Client: One loop leucine of the DivIVA domain-containing protein from Actinoplanes missouriensis touches both chains of my antibody Fv.

The target is: MTSTFTVVLRGYDRDRVDQLLGEVEAAVASADPVKRESARRRLLDPDLVVVLRGYARDEVDAALKEAAQRLSDA

The starting Fv is: VH: EVQLVESGGGLVQPGGSLRLSCAASGFTFSSILMTWVRQAPGKGLEWVSVIFPDGFTYYADSVKGRFTISRHNSKNTLFLQMNSLRAEDTAVYYCARVDDYDAYDVWGQGTTVTVSS VL: DIQMTQSPSSLSASVGDRVTITCRASQSISSRLNWYQQKPGKAPKLLIFAASNLHTGAPSRFSGSGSGTDFTLTISSLQPEDFATYYCQQSGYNLKATFGQGTKLEIK

Modelled complex:
């Protein structure tokens, strides 16, 4: 369950994580090479921000690795 | 009743030091983020520093290296140690509580720091 | 760092007027925007948190809207006690907080 992350102090902004993973899920489901390449670039340099309370960074980082593999496999 | 009361302000020469205190009551202090905000005469609000329940701290660039935020959880007290004070540090200093929505929902009355020759 | 730009810097209005104050963030802060009211010689008071949520005890004539970079505080019918300075604030982005420059609301 990649959308279920622990909320901790000094974690990643939840909205930015949700937006990124939503883009990746749409790209994985798509045959469109532009969408897939865009998602790949986002995963190489994600624009995630640390906030007072957000998603556990180690959990999100692991999910991004898994998402990159899914983009390769599809 | 949730209450925050600052103390320790005063007149100090440039290069001097001053320690501010903020006494908290009416809530579980040890589980809450706390912050300092200052306001120079006739100016707007400026964030100074934040301290987390686990002791992690962060500072505005204008005070980093000179100011130290700390807390004594068993005494329900927040502190701001101010060193190497400058004229531009002259302000009213407020402590505030940071709630679960990252808003400052309770403020103290403020304590005045004047840095002048 | 995130810049918070309020407009206008000052505003004159009459009791009963509808008043709108805007705040712009230099980059998206989602809904991480708060509004405070401050009267002379007093500490600020929280009015609105998370862009649009009215703080307990704040009058219902106050409302907030916006997301991303553009935010608005609205007073639906101005009352005598609403003459004050209003500040927007982003809180927590990169572990910092940033206040707007303030909007002084004066009697006309």
């Amino acid at each position: 369950m990649t959308s279920t992350f622990t909320v901790v102090l000094r974690g990643y902004d939840r909205d930015r994580v949700d937006q990124l993973l939503g883009e990746v899920e749409a790209a994985v489901a798509s045959a469109d090479p532009v969408k897939r390449e865009s998602a790949r670039r986002r995963l190489l340099d994600p624009d995630l921000v640390v906030v007072l309370r957000g998603y556990a960074r180690d959990e999100v980082d692991a999910a991004l690795k898994e998402a990159a593999q899914r983009l390769s496999d599809a | 009743e949730v209450q925050l009361v600052e103390s320790g302000g005063g007149l100090v020469q440039p290069g001097g030091s001053l320690r501010l205190s903020c006494a908290a009551s009416g809530f579980t202090f040890s589980s809450i983020l706390m912050t300092w905000v200052r306001q120079a005469p006739g100016k707007g609000l400026e964030w100074v520093s934040v301290i987390f329940p686990d002791g992690f701290t962060y500072y505005a660039d204008s005070v980093k290296g000179r100011f130290t935020i700390s807390r004594h959880n068993s005494k329900n007290t927040l502190f701001l140690q101010m060193n190497s004070l400058r004229a531009e540090d002259t302000a009213v200093y407020y402590c505030a509580r940071v709630d679960d929505y990252d808003a400052y929902d309770v403020w103290g009355q403020g304590t005045t720091v004047t840095v002048s020759s | 760092d995130i810049q918070m730009t309020q407009s206008p810097s000052s505003l004159s209005a009459s009791v009963g007027d509808r008043v709108t104050i805007t705040c712009r963030a230099s980059q998206s802060i989602s809904s991480r925007l708060n509004w405070y009211q401050q009267k002379p010689g007093k500490a600020p008071k929280l009015l609105i948190f998370a862009a649009s949520n009215l703080h307990t005890g704040a009058p219902s004539r106050f409302s907030g809207s916006g997301s991303g970079t553009d935010f608005t505080l609205t007073i639906s019918s101005l009352q005598p006690e609403d003459f004050a300075t209003y500040y927007c604030q982003q809180s927590g982005y990169n572990l910092k907080a940033t206040f707007g420059q303030g909007t002084k609301l004066e009697i006309k």

Consultant: That is target Leu52. I label antibody residues heavy or light, numbered sequentially along each chain; unlabelled residues are the target's. Every structure and outcome here is computed, and none comes from an experiment.

Client: Take heavy F52W/D102T with light L95K. Heavy Phe52 contacts Leu9, Arg10 and Leu52; heavy Asp102 touches Leu52 and salt-bridges Arg53; light Leu95 nestles among Arg10, Val50, Val51 and Leu52.

Consultant: Predicted affinity decreases sharply, and no reliable complex emerges. Lysine probably suits that greasy, arginine-flanked patch poorly, though any of the swaps could be responsible.

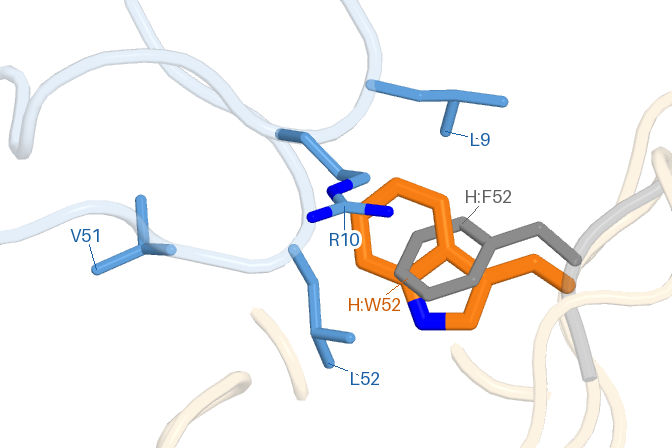
Heavy F52W, old side chain gray and new orange, with target Leu9, Arg10, Val51 and Leu52 in blue. Dashes in these pictures mark polar contacts in a single prediction; the text counts only contacts that most of the models share.

Client: And light S28D/R32H/Y93W? Light Ser28 has a backbone hydrogen bond with Arg16, light Arg32 salt-bridges Asp13 and touches Val51, and light Tyr93 rests on Val49.

Consultant: Predicted affinity increases, making this the current lead. Light Asp28 adds a salt bridge to Arg16, light His32 hydrogen-bonds Asp13, and light Trp93 spans Asp13, Arg16, Val49 and Val51. Charge pairing and broader coverage may both help.

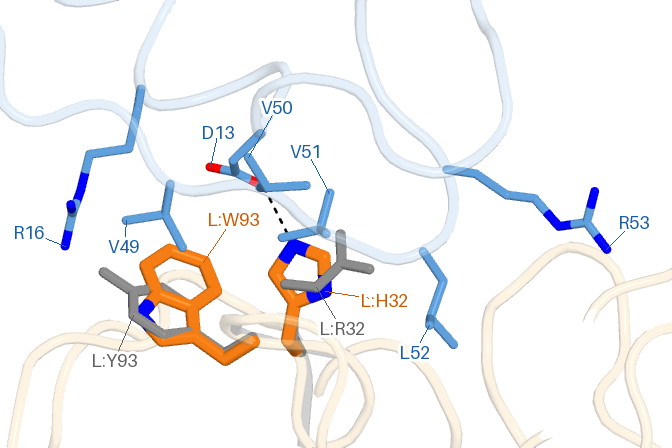
Light Y93W/R32H near target Asp13, Arg16, Val49 and Val51.

Client: What about heavy D99N/Y101K? Heavy Asp99 now only grazes Arg53, and heavy Tyr101 has no lasting contact.

Consultant: This candidate increases predicted affinity and becomes the current lead. Heavy Asn99 makes a backbone hydrogen bond with Arg53, but heavy Asp100 loses its salt bridge there, and heavy Lys101 stays unengaged. The contacts don't clearly explain the gain.

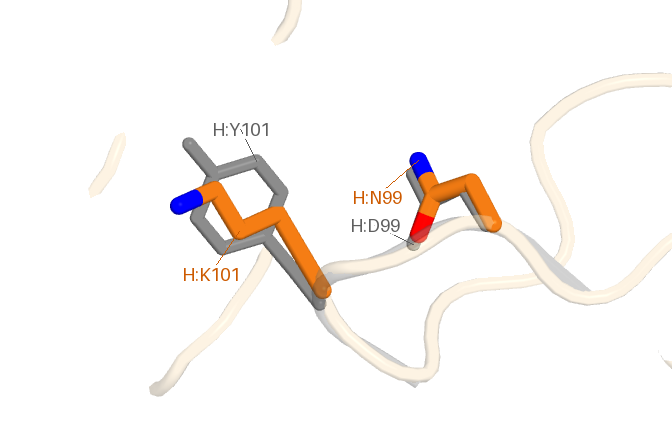
Heavy D99N/Y101K, with no target residue near enough to draw.

Client: Heavy D100Y with light L95F? Heavy Asp100 brushes Arg53, while light Leu95 sits between Arg10 and the Val50 to Leu52 stretch.

Consultant: There is a large decrease in predicted affinity, with no dependable binding arrangement. Either aromatic ring might be too bulky.

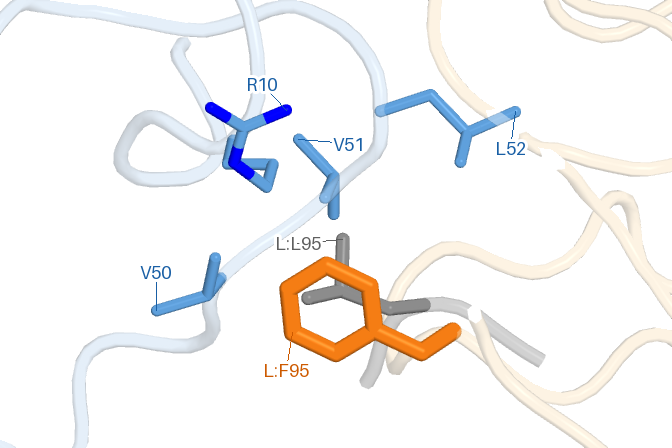
Light L95F, overlaid on the earlier design's pose, with target Arg10 and Val50 to Leu52.

Client: Light S91T/G92P? Light Ser91 skims Leu52, and light Gly92 skims Val50 through Leu52.

Consultant: Predicted affinity decreases steeply. Light Pro92 presses against Val51 and Leu52, but light Thr91 disengages, and contacts with Leu9, Arg53 and Asp15 are lost elsewhere. A reshaped loop may shift the whole fit.

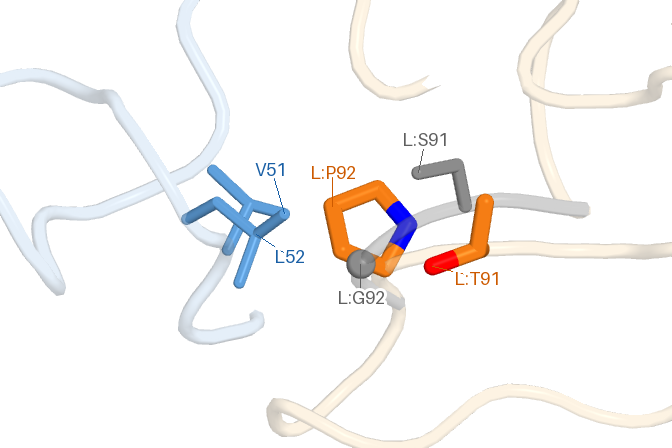
Light G92P/S91T beside target Val51 and Leu52.

Client: Consider heavy V98W with light W93L. Heavy Val98 just reaches Leu52 and Arg53; light Trp93 covers Asp13, Arg16, Val49 and Val51.

Consultant: Here predicted affinity decreases greatly. Heavy Trp98 meets Leu52, but light Leu93 keeps only the valines, and hydrogen bonds to Arg53 and Asp15 disappear. Lost coverage and crowding are both plausible causes.

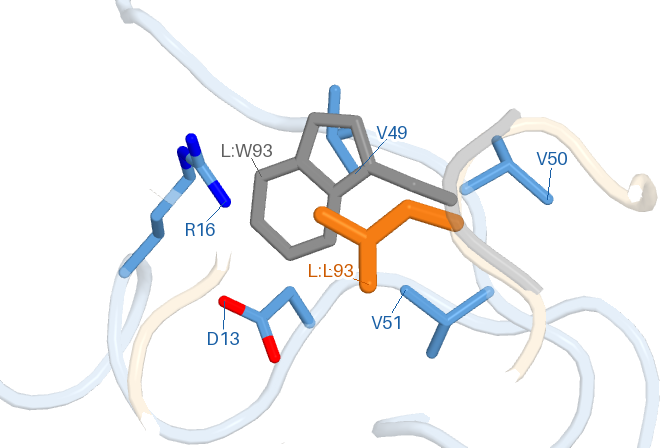
Light W93L with target Asp13, Arg16, Val49 and Val51.

Client: Heavy L33I with light G92F? Heavy Leu33 leans on Leu52, which light Gly92 only skims.

Consultant: Predicted affinity decreases. Both new side chains contact Leu52, and heavy Ile33 adds Leu9, so the contacts leave this unexplained.

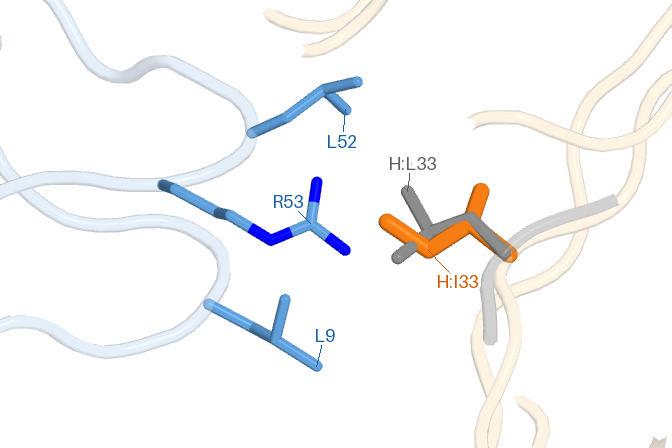
Heavy L33I near target Leu9, Leu52 and Arg53.

Client: How does heavy D54E/N99G fare? Heavy Asp54 salt-bridges Arg10, and heavy Asn99 has its backbone bond with Arg53.

Consultant: Predicted affinity holds about level, so the current lead stays. Heavy Glu54 loses the bridge, while heavy Gly99 keeps the bond without a side chain. New packing elsewhere, against Leu9 and Arg53, may compensate.

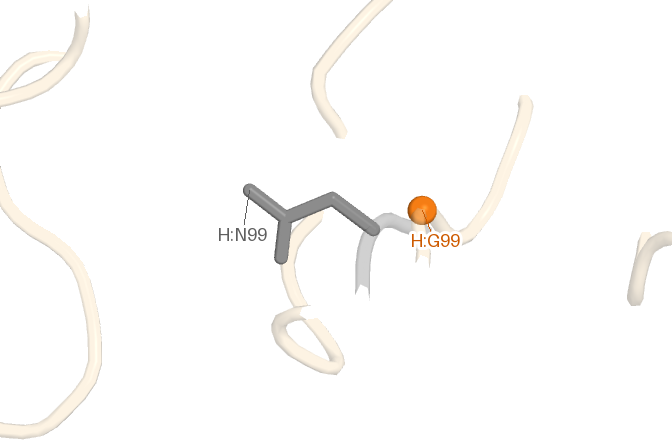
Heavy N99G, with no target residue within drawing range.

Client: Suppose heavy K101Y and light H32R/W93Y restore those starting residues. Heavy Lys101 is unengaged, light His32 contacts Asp13 and Val51, and light Trp93 has its broad footprint.

Consultant: That decreases predicted affinity. Light Tyr93 hydrogen-bonds Asp13 but misses Arg16. Light Arg32 regains the Asp13 salt bridge, yet lies near Arg14, where repulsion may offset the benefit.

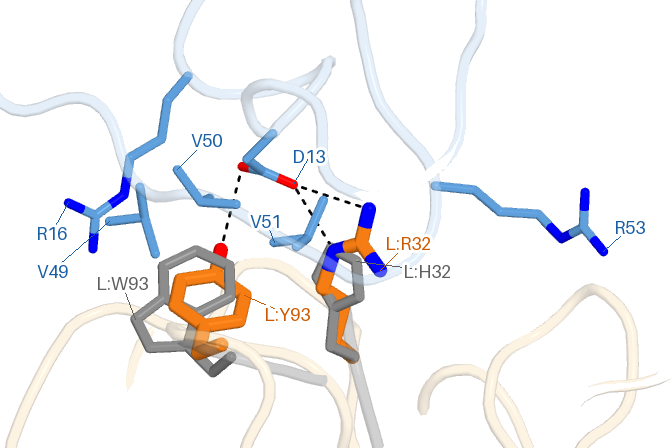
Light W93Y/H32R with target Asp13, Arg16, Val49 and Val51.

Client: Heavy D54T/V98I with light L95F? Heavy Asp54 pairs with Arg10, heavy Val98 grazes Leu52 and Arg53, and light Leu95 occupies its hydrophobic patch.

Consultant: The decrease in predicted affinity is large. Heavy Thr54 lets go of Arg10, heavy Ile98 meets Leu52, and light Phe95 keeps the leucine's partners. Both candidates with that phenylalanine fare badly, suggesting a shape mismatch, though neither isolates it.

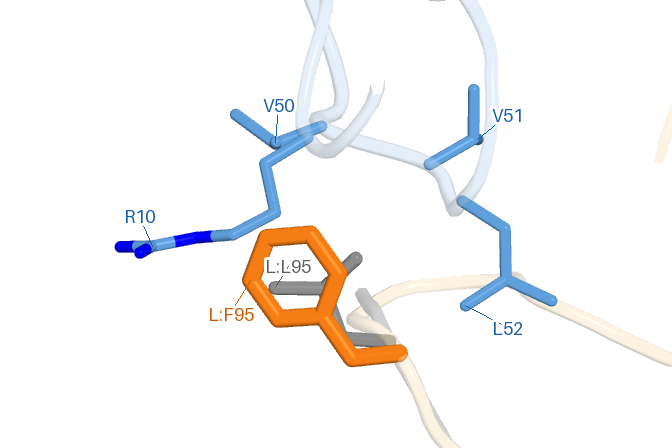
Light L95F among target Arg10, Val50, Val51 and Leu52.

Client: Heavy Y58H with light L95N? Both old residues lie against Arg10, and light Leu95 also against Val50 through Leu52.

Consultant: Predicted affinity decreases heavily. Heavy His58 loses steady contact, and light Asn95 retains only Leu52. These more polar side chains probably leave nonpolar surface uncovered.

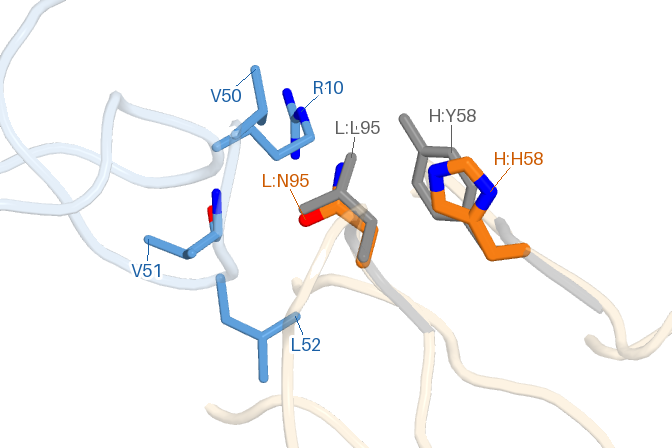
Light L95N and heavy Y58H with target Arg10 and Val50 to Leu52.

Client: Heavy D100L/D102P with light L95I? Heavy Asp100 brushes Arg53, heavy Asp102 salt-bridges it, and light Leu95 fills its usual patch.

Consultant: This brings a steep decrease in predicted affinity and no trustworthy complex. Removing both acids near Arg53 may hurt, as may proline's rigidity or isoleucine's branching.

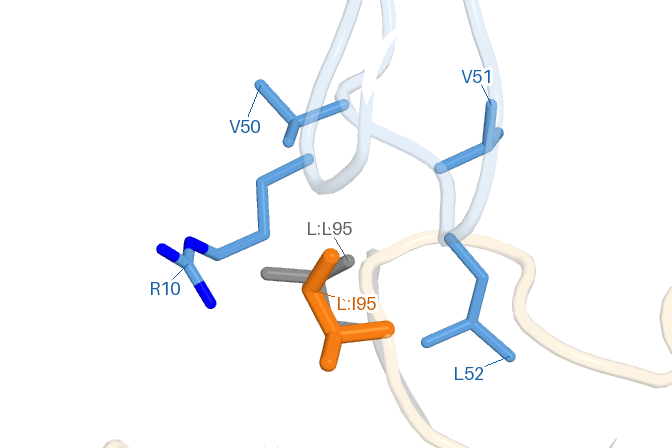
Light L95I beside target Arg10, Val50, Val51 and Leu52.

Client: Heavy D100H with light N94P? Heavy Asp100 is at the fringe of Arg53, and light Asn94 bonds with Val50, backbone to backbone.

Consultant: Predicted affinity decreases sharply, and the antibody's placement is uncertain. Proline lacks an amide hydrogen and restricts the backbone, so it could break that pairing, although the histidine may contribute.

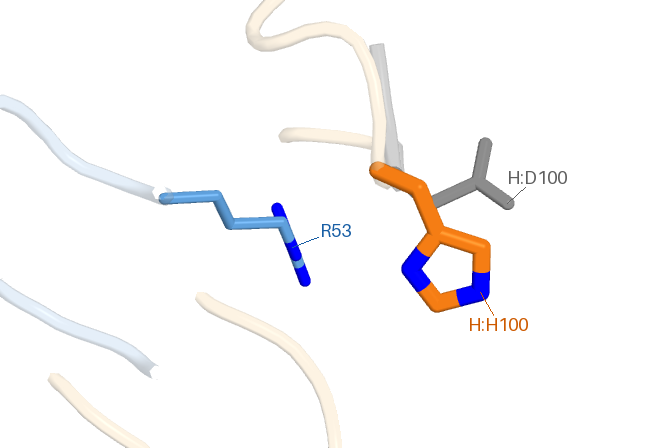
Heavy D100H, overlaid on the earlier design's pose, near target Arg53.

Client: Heavy D54Y/F56Q with light G92S? Heavy Asp54 and heavy Phe56 both engage Arg10, and light Gly92 skims Val50 through Leu52.

Consultant: Predicted affinity is essentially unchanged, and the current lead stands. Heavy Tyr54 gives up the salt bridge, while heavy Gln56 still lies along Arg10. Light Ser92 hydrogen-bonds the Leu52 backbone, perhaps balancing the loss.

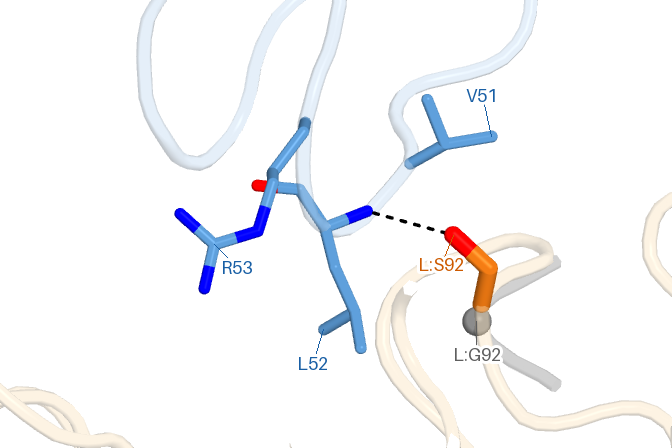
Light G92S with target Val51, Leu52 and Arg53.

Client: Heavy V98I with light A97S? Heavy Val98 hardly reaches Leu52 and Arg53, and light Ala97 has no stable contact.

Consultant: Predicted affinity increases, and the current lead takes both swaps. Heavy Ile98 settles against Leu52, heavy Leu33 gains Leu9, and light Ser97 remains unengaged. The extra carbon plausibly fills a gap. If so, the accompanying swaps outweigh it in the earlier candidate with heavy Ile98.

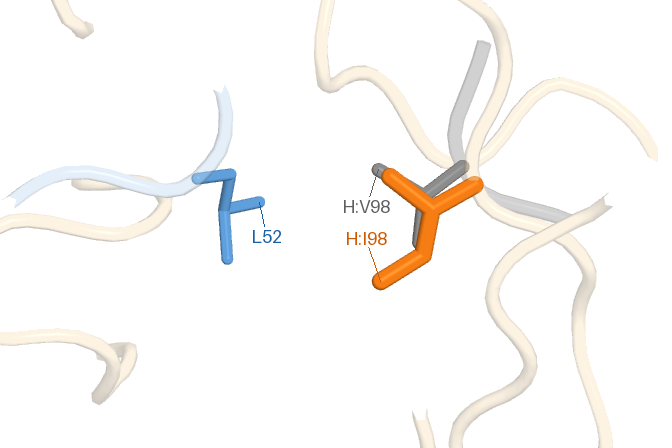
Heavy V98I beside target Leu52.

Client: Heavy F56Y with light N94G? Heavy Phe56 rests on Arg10, and light Asn94 pairs with the Val50 backbone.

Consultant: Predicted affinity stays about the same, so neither is kept. Both contacts persist, though heavy Leu33 loses Leu9. The Val50 bond apparently needs only the backbone.

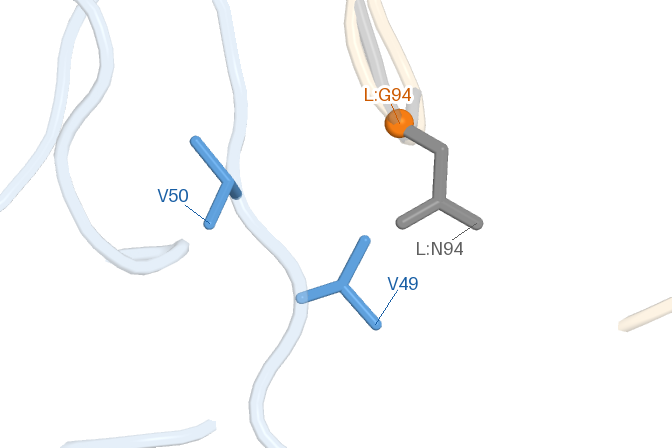
Light N94G near target Val49 and Val50.

Client: Which design is best overall?

Consultant: The one carrying heavy V98I/D99N/Y101K and light S28D/R32H/Y93W/A97S. Its predicted affinity is far above the start's, and its interface is confidently modelled.

Its sequence is: VH: EVQLVESGGGLVQPGGSLRLSCAASGFTFSSILMTWVRQAPGKGLEWVSVIFPDGFTYYADSVKGRFTISRHNSKNTLFLQMNSLRAEDTAVYYCARINDKDAYDVWGQGTTVTVSS VL: DIQMTQSPSSLSASVGDRVTITCRASQDISSHLNWYQQKPGKAPKLLIFAASNLHTGAPSRFSGSGSGTDFTLTISSLQPEDFATYYCQQSGWNLKSTFGQGTKLEIK

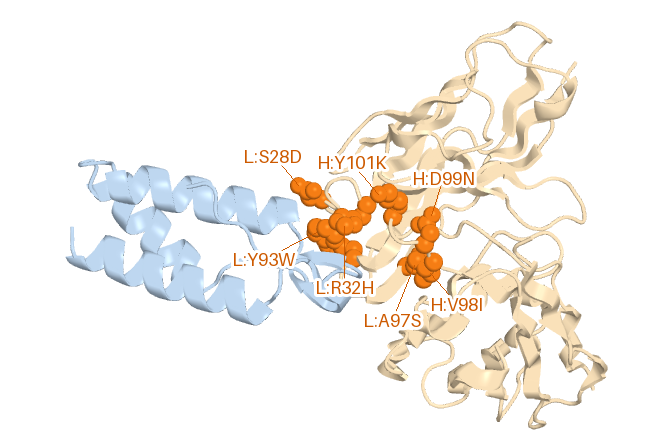
The whole final complex, target pale blue and binder pale orange, with side chains that differ from the start as orange spheres.

Client: So what does this target want?

Consultant: The predictions favor snug aliphatic side chains around Leu52: light Leu95, heavy Leu33 and heavy Ile98. They favor aromatics at heavy 52 and 58 against Arg10, and light Trp93 across Val49 and Val51, with light His32 at Asp13. Acids at light 28 and heavy 102 meet Arg16 and Arg53, whereas the bridge from heavy 54 looks replaceable.

They disfavor replacing light Leu95, shrinking light Trp93, adding great bulk at heavy 98 or light 92, and putting proline at light 92, light 94 or heavy 102. Since the swaps all come in groups, each single-position preference remains an inference.